Reading a Nanobody Interface on Ribosomal Protein eL31

An arginine on a helix of the target reaches toward several loops of the binder at once. It is large, positively charged and flat enough at its tip for other side chains to lie against, so it can reward either an acidic partner or a broad greasy one. The target is the large ribosomal subunit protein eL31 from the TACK group of archaea, and the chain shown may be one domain of it. The binder is a nanobody, a single antibody domain with three variable loops (CDR1 to CDR3).

Every structure and every verdict on binding below is computed, not measured in a laboratory.

Residues are numbered sequentially along each chain as shown, not by an antibody scheme.

Target sequence: MAEERKIFLRLGRIVREKYPRRRRAAGEVRTIRRIVARIMKIDQEKVKIDPLLNEIIWSRGNNPPRRLRISVEYDEEEGLATVKPLFE

Starting nanobody: QVQLQESGGGLVQPGGSLRLSCAASGSLSDDHLMGWYRQTPGNQRELVATIYLDIMMMYADSLKGRFTISRENAENTVYLQMNSLKPEDTAIYYCKYDEDPGHPDDYDYWGQGTQVTVSS

The two are predicted to dock like this:
Amino acid sequence: MAEERKIFLRLGRIVREKYPRRRRAAGEVRTIRRIVARIMKIDQEKVKIDPLLNEIIWSRGNNPPRRLRISVEYDEEEGLATVKPLFE
Amino acid sequence: QVQLQESGGGLVQPGGSLRLSCAASGSLSDDHLMGWYRQTPGNQRELVATIYLDIMMMYADSLKGRFTISRENAENTVYLQMNSLKPEDTAIYYCKYDEDPGHPDDYDYWGQGTQVTVSS
Repeated sequence: MAEERKIFLRLGRIVREKYPRRRRAAGEVRTIRRIVARIMKIDQEKVKIDPLLNEIIWSRGNNPPRRLRISVEYDEEEGLATVKPLFE
Repeated sequence: QVQLQESGGGLVQPGGSLRLSCAASGSLSDDHLMGWYRQTPGNQRELVATIYLDIMMMYADSLKGRFTISRENAENTVYLQMNSLKPEDTAIYYCKYDEDPGHPDDYDYWGQGTQVTVSS
């Protein structure tokens, strides 16, 4: 049975502080994975980024969104967290 | 060892606002969660809001956007802005400090609580 959590992220500052301009979109994806793994208390490799979310992050090249709303669905049987964009 | 000091509770009329603060001191880690929980008599503590550093916020669905958790970069103080307060928000509000789960001294710390009363 999957459990869903709705999360608000402010990523602009931390991504820009850690990643050079050309790596910011990839850096934001990496940062989201790290945050979700920390919150769910699972290994980062168990965090799956939905392709639509990846498309949103890359939609403006290496100028990823500064703020994101996401939904995290946790499958306890598989030990996997799936991260999707939240359009509400 | 982590010490938590809550403040900002009190009596308020329906529709009013309050701002709670929780100052953390002691042996603080760089990677921790802080948050607010609330408790009414006869019930378990329930999550109100959680913040990770200043980059992630999560709220109980029942709040419907009325509450905002925040944190200043240089401070170990977390705030809960409560707007459009209702009588059902009456509770003792507790601050929680959650150490990094991978840290050898991974303990949960709780404040003493601050009473919020919304008169009907």

The arginine is the target's R38. Near it on the helices lie R34, I35 and I39, with K41 in the loop beyond. Alongside runs a target strand, E4 to R10, where charged and greasy residues mix. The nanobody's CDR2, residues 54 to 59, lies along that strand: its I55 and M57 pair backbone to backbone with the target's R10 and F8. D54 forms a salt bridge with the target's R13, and D31 in CDR1 forms one with R38.

Each variant below is compared with the running best, which at first is the starting nanobody.

1. Q: What happens with D to E at position 31, D to E at position 54 and D to N at position 98? In the binder, D31 pairs with the target's R38 and D54 with R13, while D98 in CDR3 makes only marginal contact with R38 and K41.
A: The variant scores far below the running best, which stays. The model offers no trustworthy placement, so there are no new contacts to read. One possible factor is that N98 gives up a negative charge near basic residues, but three mutations came together and none can be singled out.

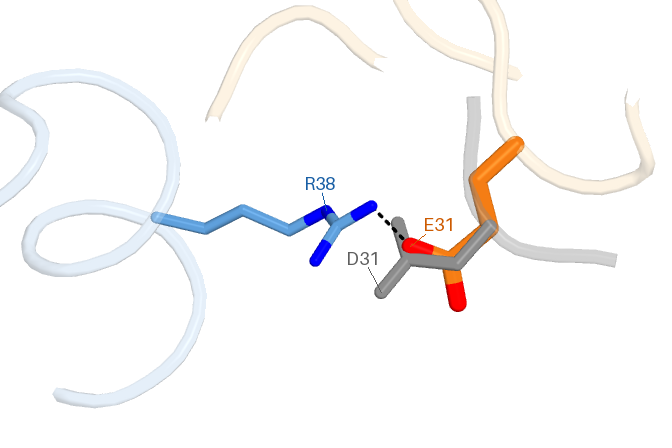
Close-up of D31E, with the old side chain gray, the new one orange and the target's R38 blue. Dashes in these pictures mark polar contacts in a single prediction; the discussion ignores those that don't recur across predictions.

2. Q: G to W at position 102 puts the largest side chain where the smallest was. G102, in CDR3, has no lasting contact with the target. Does the added bulk help?
A: It scores below the running best, so G102 stays. The predicted pose is too uncertain to show where the tryptophan would rest, and the contacts don't explain the drop.

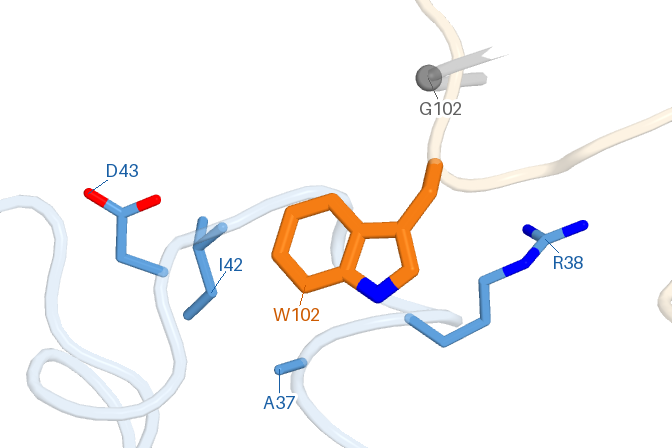
Close-up of G102W, the variant laid onto the earlier design's pose, with the target's A37, R38, I42 and D43.

3. Q: Now M to F at position 56, M to A at position 58 and P to F at position 101. M56 lies against the target's I7, L9, I35 and I39; M58 covers R5 and I7; P101 rests on R38 and K41. Can two aromatics make up for a shortened side chain?
A: This one lands far below the running best, which is unchanged. Its placement can't be relied on. A58 is much smaller than methionine and probably covers less of the target, though the trial doesn't separate its effect from the others.

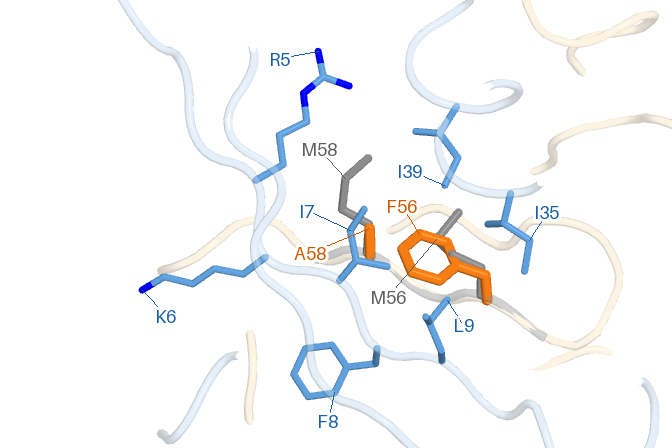
Close-up of M56F and M58A, the variant laid onto the earlier design's pose, with the target's R5, K6, I7, F8, L9, I35 and I39.

4. Q: What does M to L at position 57 do? M57 pairs through its backbone with the target's F8, and its side chain lies on R10.
A: The variant scores below the running best, and M57 is retained. No dependable pose emerges. Leucine, like methionine, offers no charge to R10, but that similarity doesn't explain the loss.

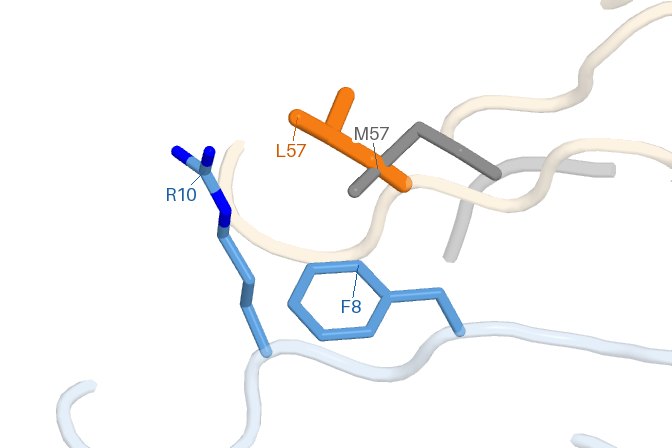
Close-up of M57L with the target's F8 and R10.

5. Q: I to E at position 55 places an acid in the middle of CDR2. I55 pairs backbone to backbone with the target's R10 and nestles against I14 and I35. Would a negative charge suit this spot?
A: It scores far below the running best, so I55 remains. The model can't place the variant with confidence. The likely reason is that a charged side chain is a poor match for two isoleucines.

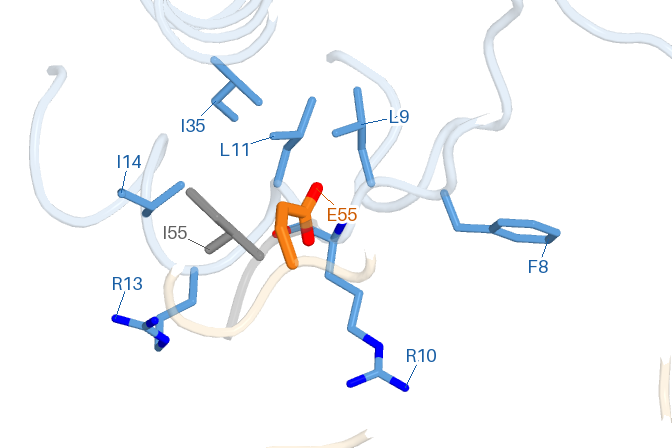
Close-up of I55E, the variant laid onto the earlier design's pose, with the target's F8, L9, R10, L11, R13, I14 and I35.

6. Q: Three mutations arrive together: M to E at position 57, G to W at position 102 and P to R at position 104. M57 has its backbone pairing with the target's F8 and its side chain on R10; neither G102 nor P104 holds a lasting contact. What does the set do?
A: It scores far above the running best and replaces it, with all three mutations carried forward. E57 keeps the pairing with F8 and adds a salt bridge with R10. W102 now covers R34, A37 and R38, while R104 finds no steady partner. Elsewhere, the binder's L47 reaches R5, M58 reaches I39, and D54 gains a hydrogen bond from its backbone to R10; I55 loses I35. Opposite charges meeting at R10 probably help, but the credit is shared.

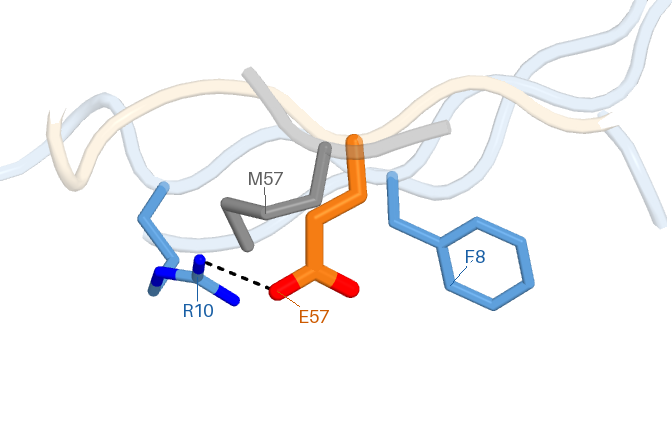
Close-up of M57E with the target's F8 and R10.

7. Q: M to D at position 58 swaps a long greasy side chain for a short acid. M58 now touches the target's R5, I7 and I39. Could the acid gain more from R5 than it loses?
A: The variant scores far below the running best, and M58 stays. No reliable pose is available. Aspartate could in principle attract R5, but it is probably a poor cover for the two isoleucines.

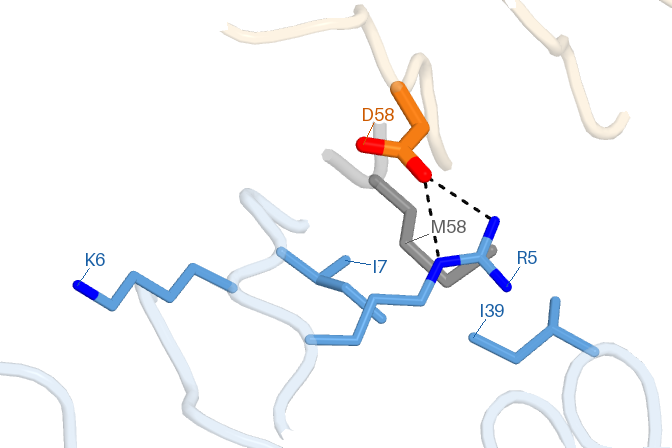
Close-up of M58D with the target's R5, K6, I7 and I39.

8. Q: Consider D to G at position 31, L to Y at position 33 and M to R at position 58. D31 holds a salt bridge with the target's R38, L33 lies on I39, and M58 covers R5, I7 and I39.
A: Far below the running best is where it scores, and nothing is carried forward. The interface is not confidently modelled. R58 would bring a positive charge near the target's R5, a plausible handicap, but the three effects can't be separated.

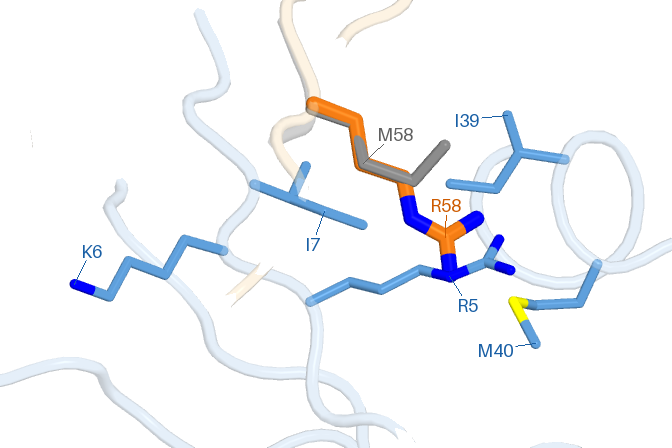
Close-up of M58R, the variant laid onto the earlier design's pose, with the target's R5, K6, I7, I39 and M40.

9. Q: Next come L to F at position 33, E to D at position 57 and D to P at position 100. L33 rests on the target's I39, E57 pairs with F8 and bridges to R10, and D100 only grazes R38.
A: The variant scores far below the running best, which holds. F33 touches both R38 and I39, and D57 keeps its salt bridge with R10 but loses the backbone pairing with F8. P100 has no steady contact. The binder's Y59 also lets go of K6 and F8, and L47 of R5. Weaker pairing along the strand may underlie the fall, whichever mutation causes it.

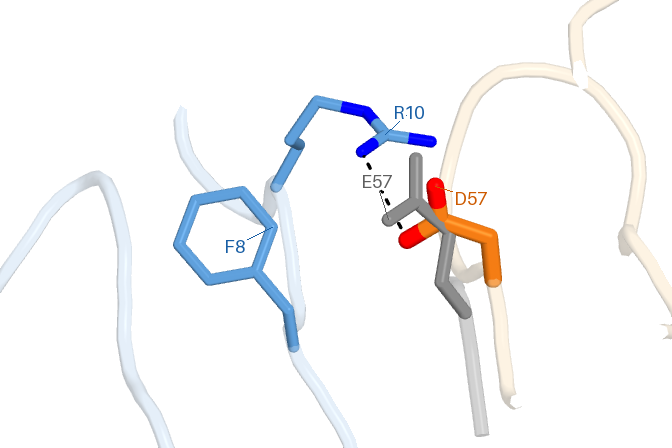
Close-up of E57D with the target's F8 and R10.

10. Q: How do L to S at position 33, D to I at position 54 and D to E at position 105 fare? L33 lies on the target's I39. D54 has a backbone hydrogen bond to R10 and a salt bridge with R13. D105 sits at the edge of K41's reach.
A: They score far below the running best, and all three old residues stay. The pose is unresolved. Isoleucine carries no charge to answer R13, which may matter, though the other two mutations could contribute.

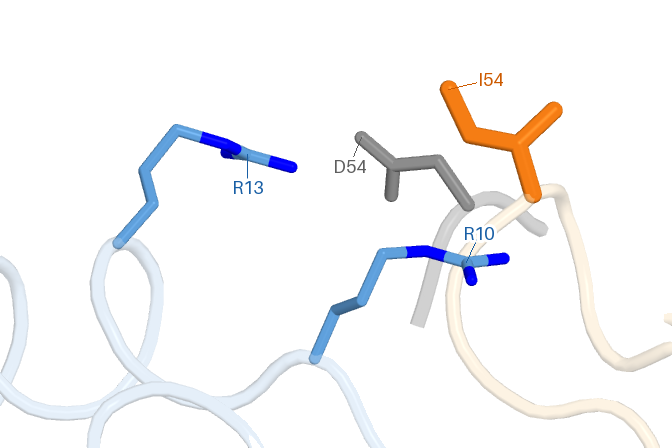
Close-up of D54I, the variant laid onto the earlier design's pose, with the target's R10 and R13.

11. Q: Y to E at position 59 trades an aromatic ring for an acid. Y59 pairs backbone to backbone with the target's K6 and lies against F8. Would the nearby lysine welcome the change?
A: The variant scores far below the running best, so Y59 stays. E59 has no steady contact with the target at all. The binder's L33 also leaves I39, and L47 leaves R5. A charged chain is probably a poor substitute for a ring against F8.

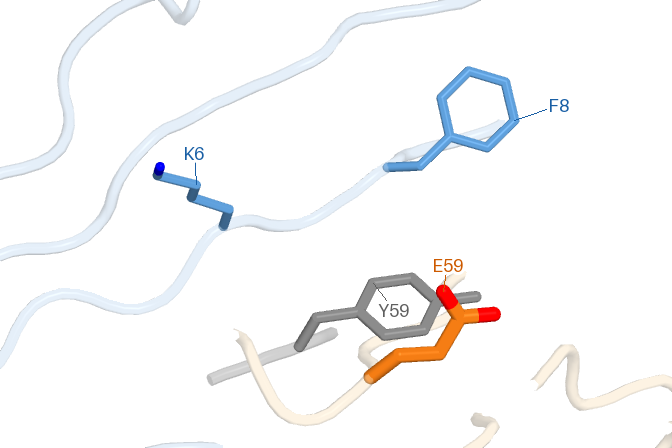
Close-up of Y59E with the target's K6 and F8.

12. Q: D to E at position 98 keeps the negative charge and lengthens the side chain. In the running best, D98 forms a salt bridge with the target's K41. Does the extra length matter?
A: It scores above the running best, and E98 is carried forward. The salt bridge with K41 persists, while the binder's L33 loses its contact with I39. Keeping the charge is consistent with keeping the bridge, but the listed contacts don't account for the gain.

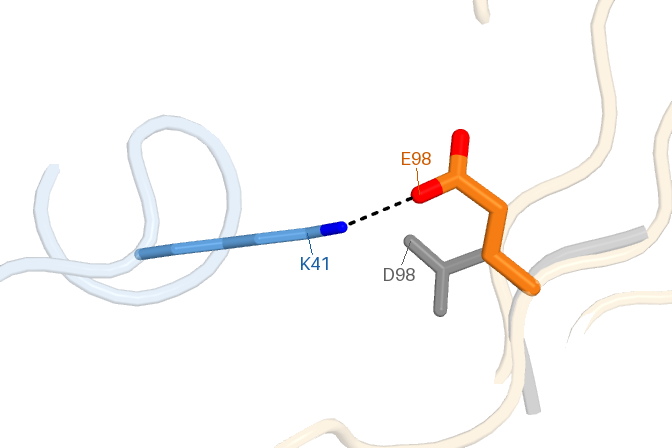
Close-up of D98E with the target's K41.

13. Q: What about H to R at position 32, D to P at position 54 and I to S at position 55? H32 is only marginally near the target's R38. D54 engages R10 through its backbone and R13 through its charge; I55 pairs with R10 and lies on I14 and I35.
A: The set scores far below the running best, which is kept. The model gives no firm placement. P54 can't supply the charge that met R13, and S55 is smaller and more polar than isoleucine; either may hurt, but neither is isolated.

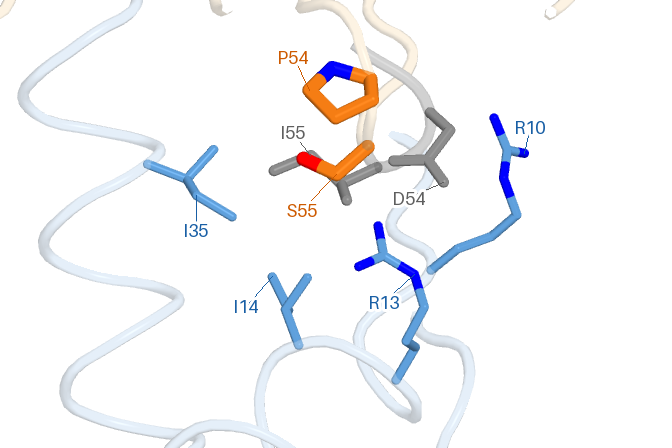
Close-up of I55S and D54P, the variant laid onto the earlier design's pose, with the target's R10, R13, I14 and I35.

14. Q: Two arginines enter with L to R at position 33 and D to R at position 54, alongside Y to F at position 52. L33 and Y52 both rest on the target's R38, and D54 bonds to R10 and R13 as before.
A: This scores far below the running best, and none of it is retained. Again there is no pose to trust. Positive side chains facing a site rich in arginine would be expected to repel it, although Y52F can't be ruled out as a contributor.

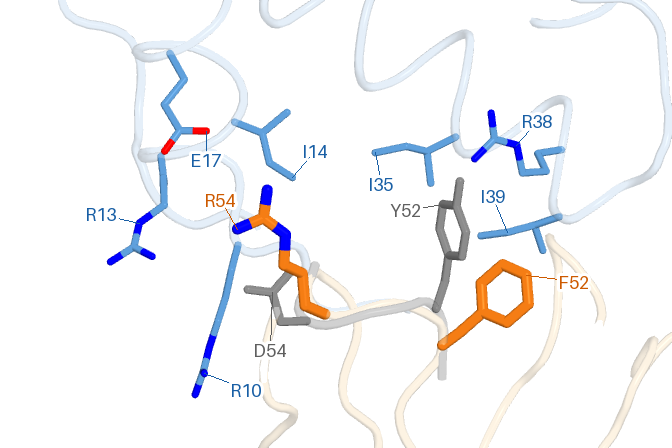
Close-up of D54R and Y52F with the target's R10, R13, I14, E17, I35, R38 and I39.

15. Q: L to G at position 33 strips the side chain away. L33, in CDR1, lies on the target's R38. How much does that one side chain matter?
A: The variant scores far below the running best, and L33 stays. Its contacts can't be read with confidence. As the only mutation, it points to a real need for a side chain here, perhaps to fill space.

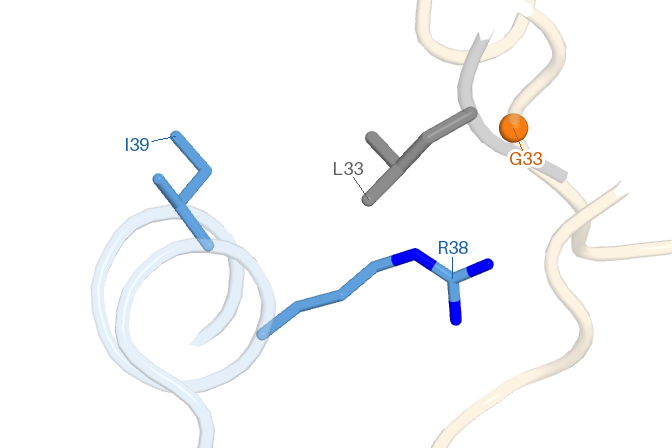
Close-up of L33G with the target's R38 and I39.

16. Q: L to Y at position 33 goes the other way, toward a large ring with a polar end. The old leucine still rests on the target's R38. Is bigger better?
A: It scores far below the running best, so leucine remains. The placement is again unreliable. Tyrosine's greater size or its polar group may not suit this position.

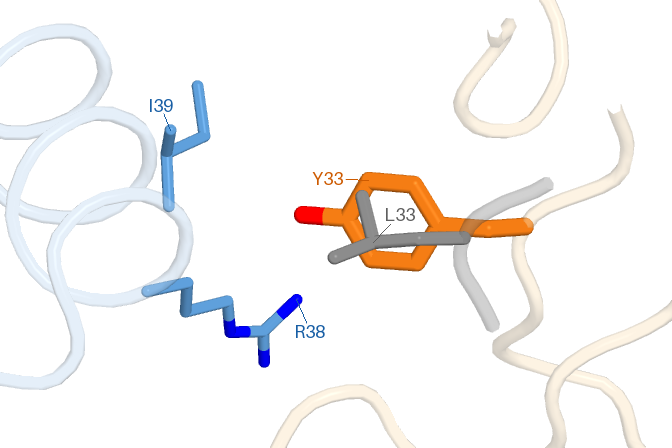
Close-up of L33Y with the target's R38 and I39.

17. Q: Now L to K at position 53, M to F at position 56 and P to F at position 101. L53 has no steady target contact. M56 lies among the target's I7, L9, I35 and I39, and P101 rests on R38.
A: The variant scores far above the running best and takes its place, with all three mutations carried forward. F56 keeps all four of the old contacts. F101 spreads over I35, R38 and I39, and its backbone hydrogen-bonds to R38. K53 touches nothing steadily. There are costs: D31 loses its salt bridge with R38, E98 loses K41, and the binder's R104 sits near the like-charged R38. Broader greasy cover from F101 is a likely benefit, but the three mutations share the credit.

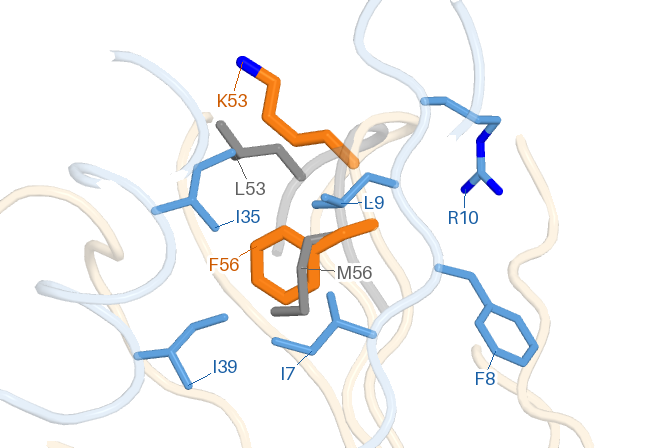
Close-up of M56F and L53K with the target's I7, F8, L9, R10, I35 and I39.

18. Q: Finally for this round of questions, try I to Y at position 55, F to D at position 101 and R to Q at position 104. I55 pairs with the target's R10 and lies on I14; F101 covers I35, R38 and I39; R104 lies on K41 with R38's like charge nearby.
A: It scores far below the running best, and no mutation is kept. The model reaches no secure pose. D101 could attract R38 but would give the two isoleucines little greasy cover, a plausible loss that this trial can't isolate.

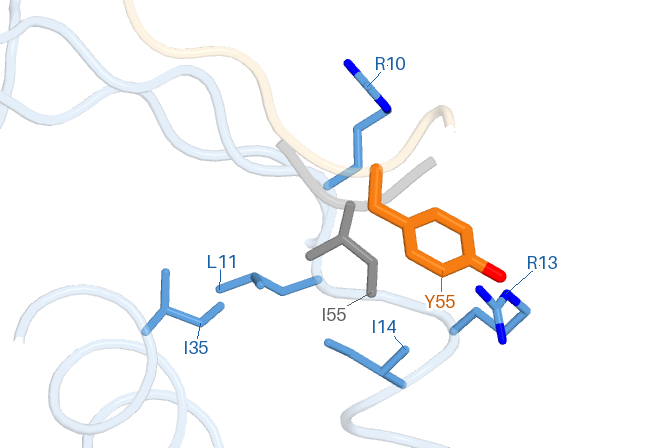
Close-up of I55Y, the variant laid onto the earlier design's pose, with the target's R10, L11, R13, I14 and I35.

The overall best is therefore the variant from trial 17. It carries L53K, M56F, M57E, D98E, P101F, G102W and P104R, and it scores far above the starting nanobody. Its interface is confidently predicted, but whether it binds in reality is unknown.

Final nanobody: QVQLQESGGGLVQPGGSLRLSCAASGSLSDDHLMGWYRQTPGNQRELVATIYKDIFEMYADSLKGRFTISRENAENTVYLQMNSLKPEDTAIYYCKYEEDFWHRDDYDYWGQGTQVTVSS

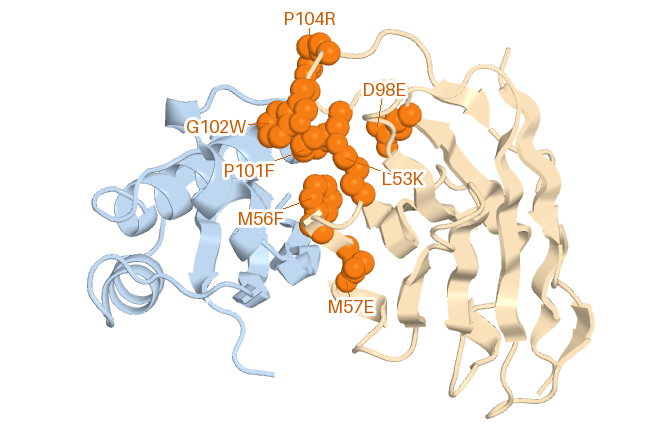
The whole final complex, with the target pale blue, the binder pale orange and the side chains that differ from the start shown as orange spheres.

What this target wants from a binder

The predictions favor a CDR2 that runs along the target's strand and alternates its chemistry. Binder positions 55, 57 and 59 pair with the backbones of R10, F8 and K6. Position 55 favors isoleucine: glutamate fails there alone, and serine and tyrosine fail in company. Position 57 favors glutamate, which can answer R10, though its benefit was seen only within a set. Position 59 favors tyrosine against F8, and an acid there is costly.

Between them, position 56 wants a large greasy side chain facing I7, L9, I35 and I39; phenylalanine is in the best design but was never tested alone. Position 58 favors methionine, since aspartate alone fails, as do the sets containing alanine or arginine. Position 54 favors aspartate facing R13, with every replacement failing, always in company.

Position 33 favors leucine. Glycine and tyrosine each fail alone, even though leucine is not among the final design's main contacts, so its role may be partly indirect.

Around R38, the predictions favor broad aromatic cover from F101 and W102. Tryptophan at 102 fell short by itself and appeared in a winner only with partners, so its value seems to depend on context. Glutamate at 98 helped by itself, for reasons the contacts leave open.

What to avoid, on this evidence, is charge against the isoleucines, added positive charge facing the arginines, and lost side-chain cover at positions 33 and 58.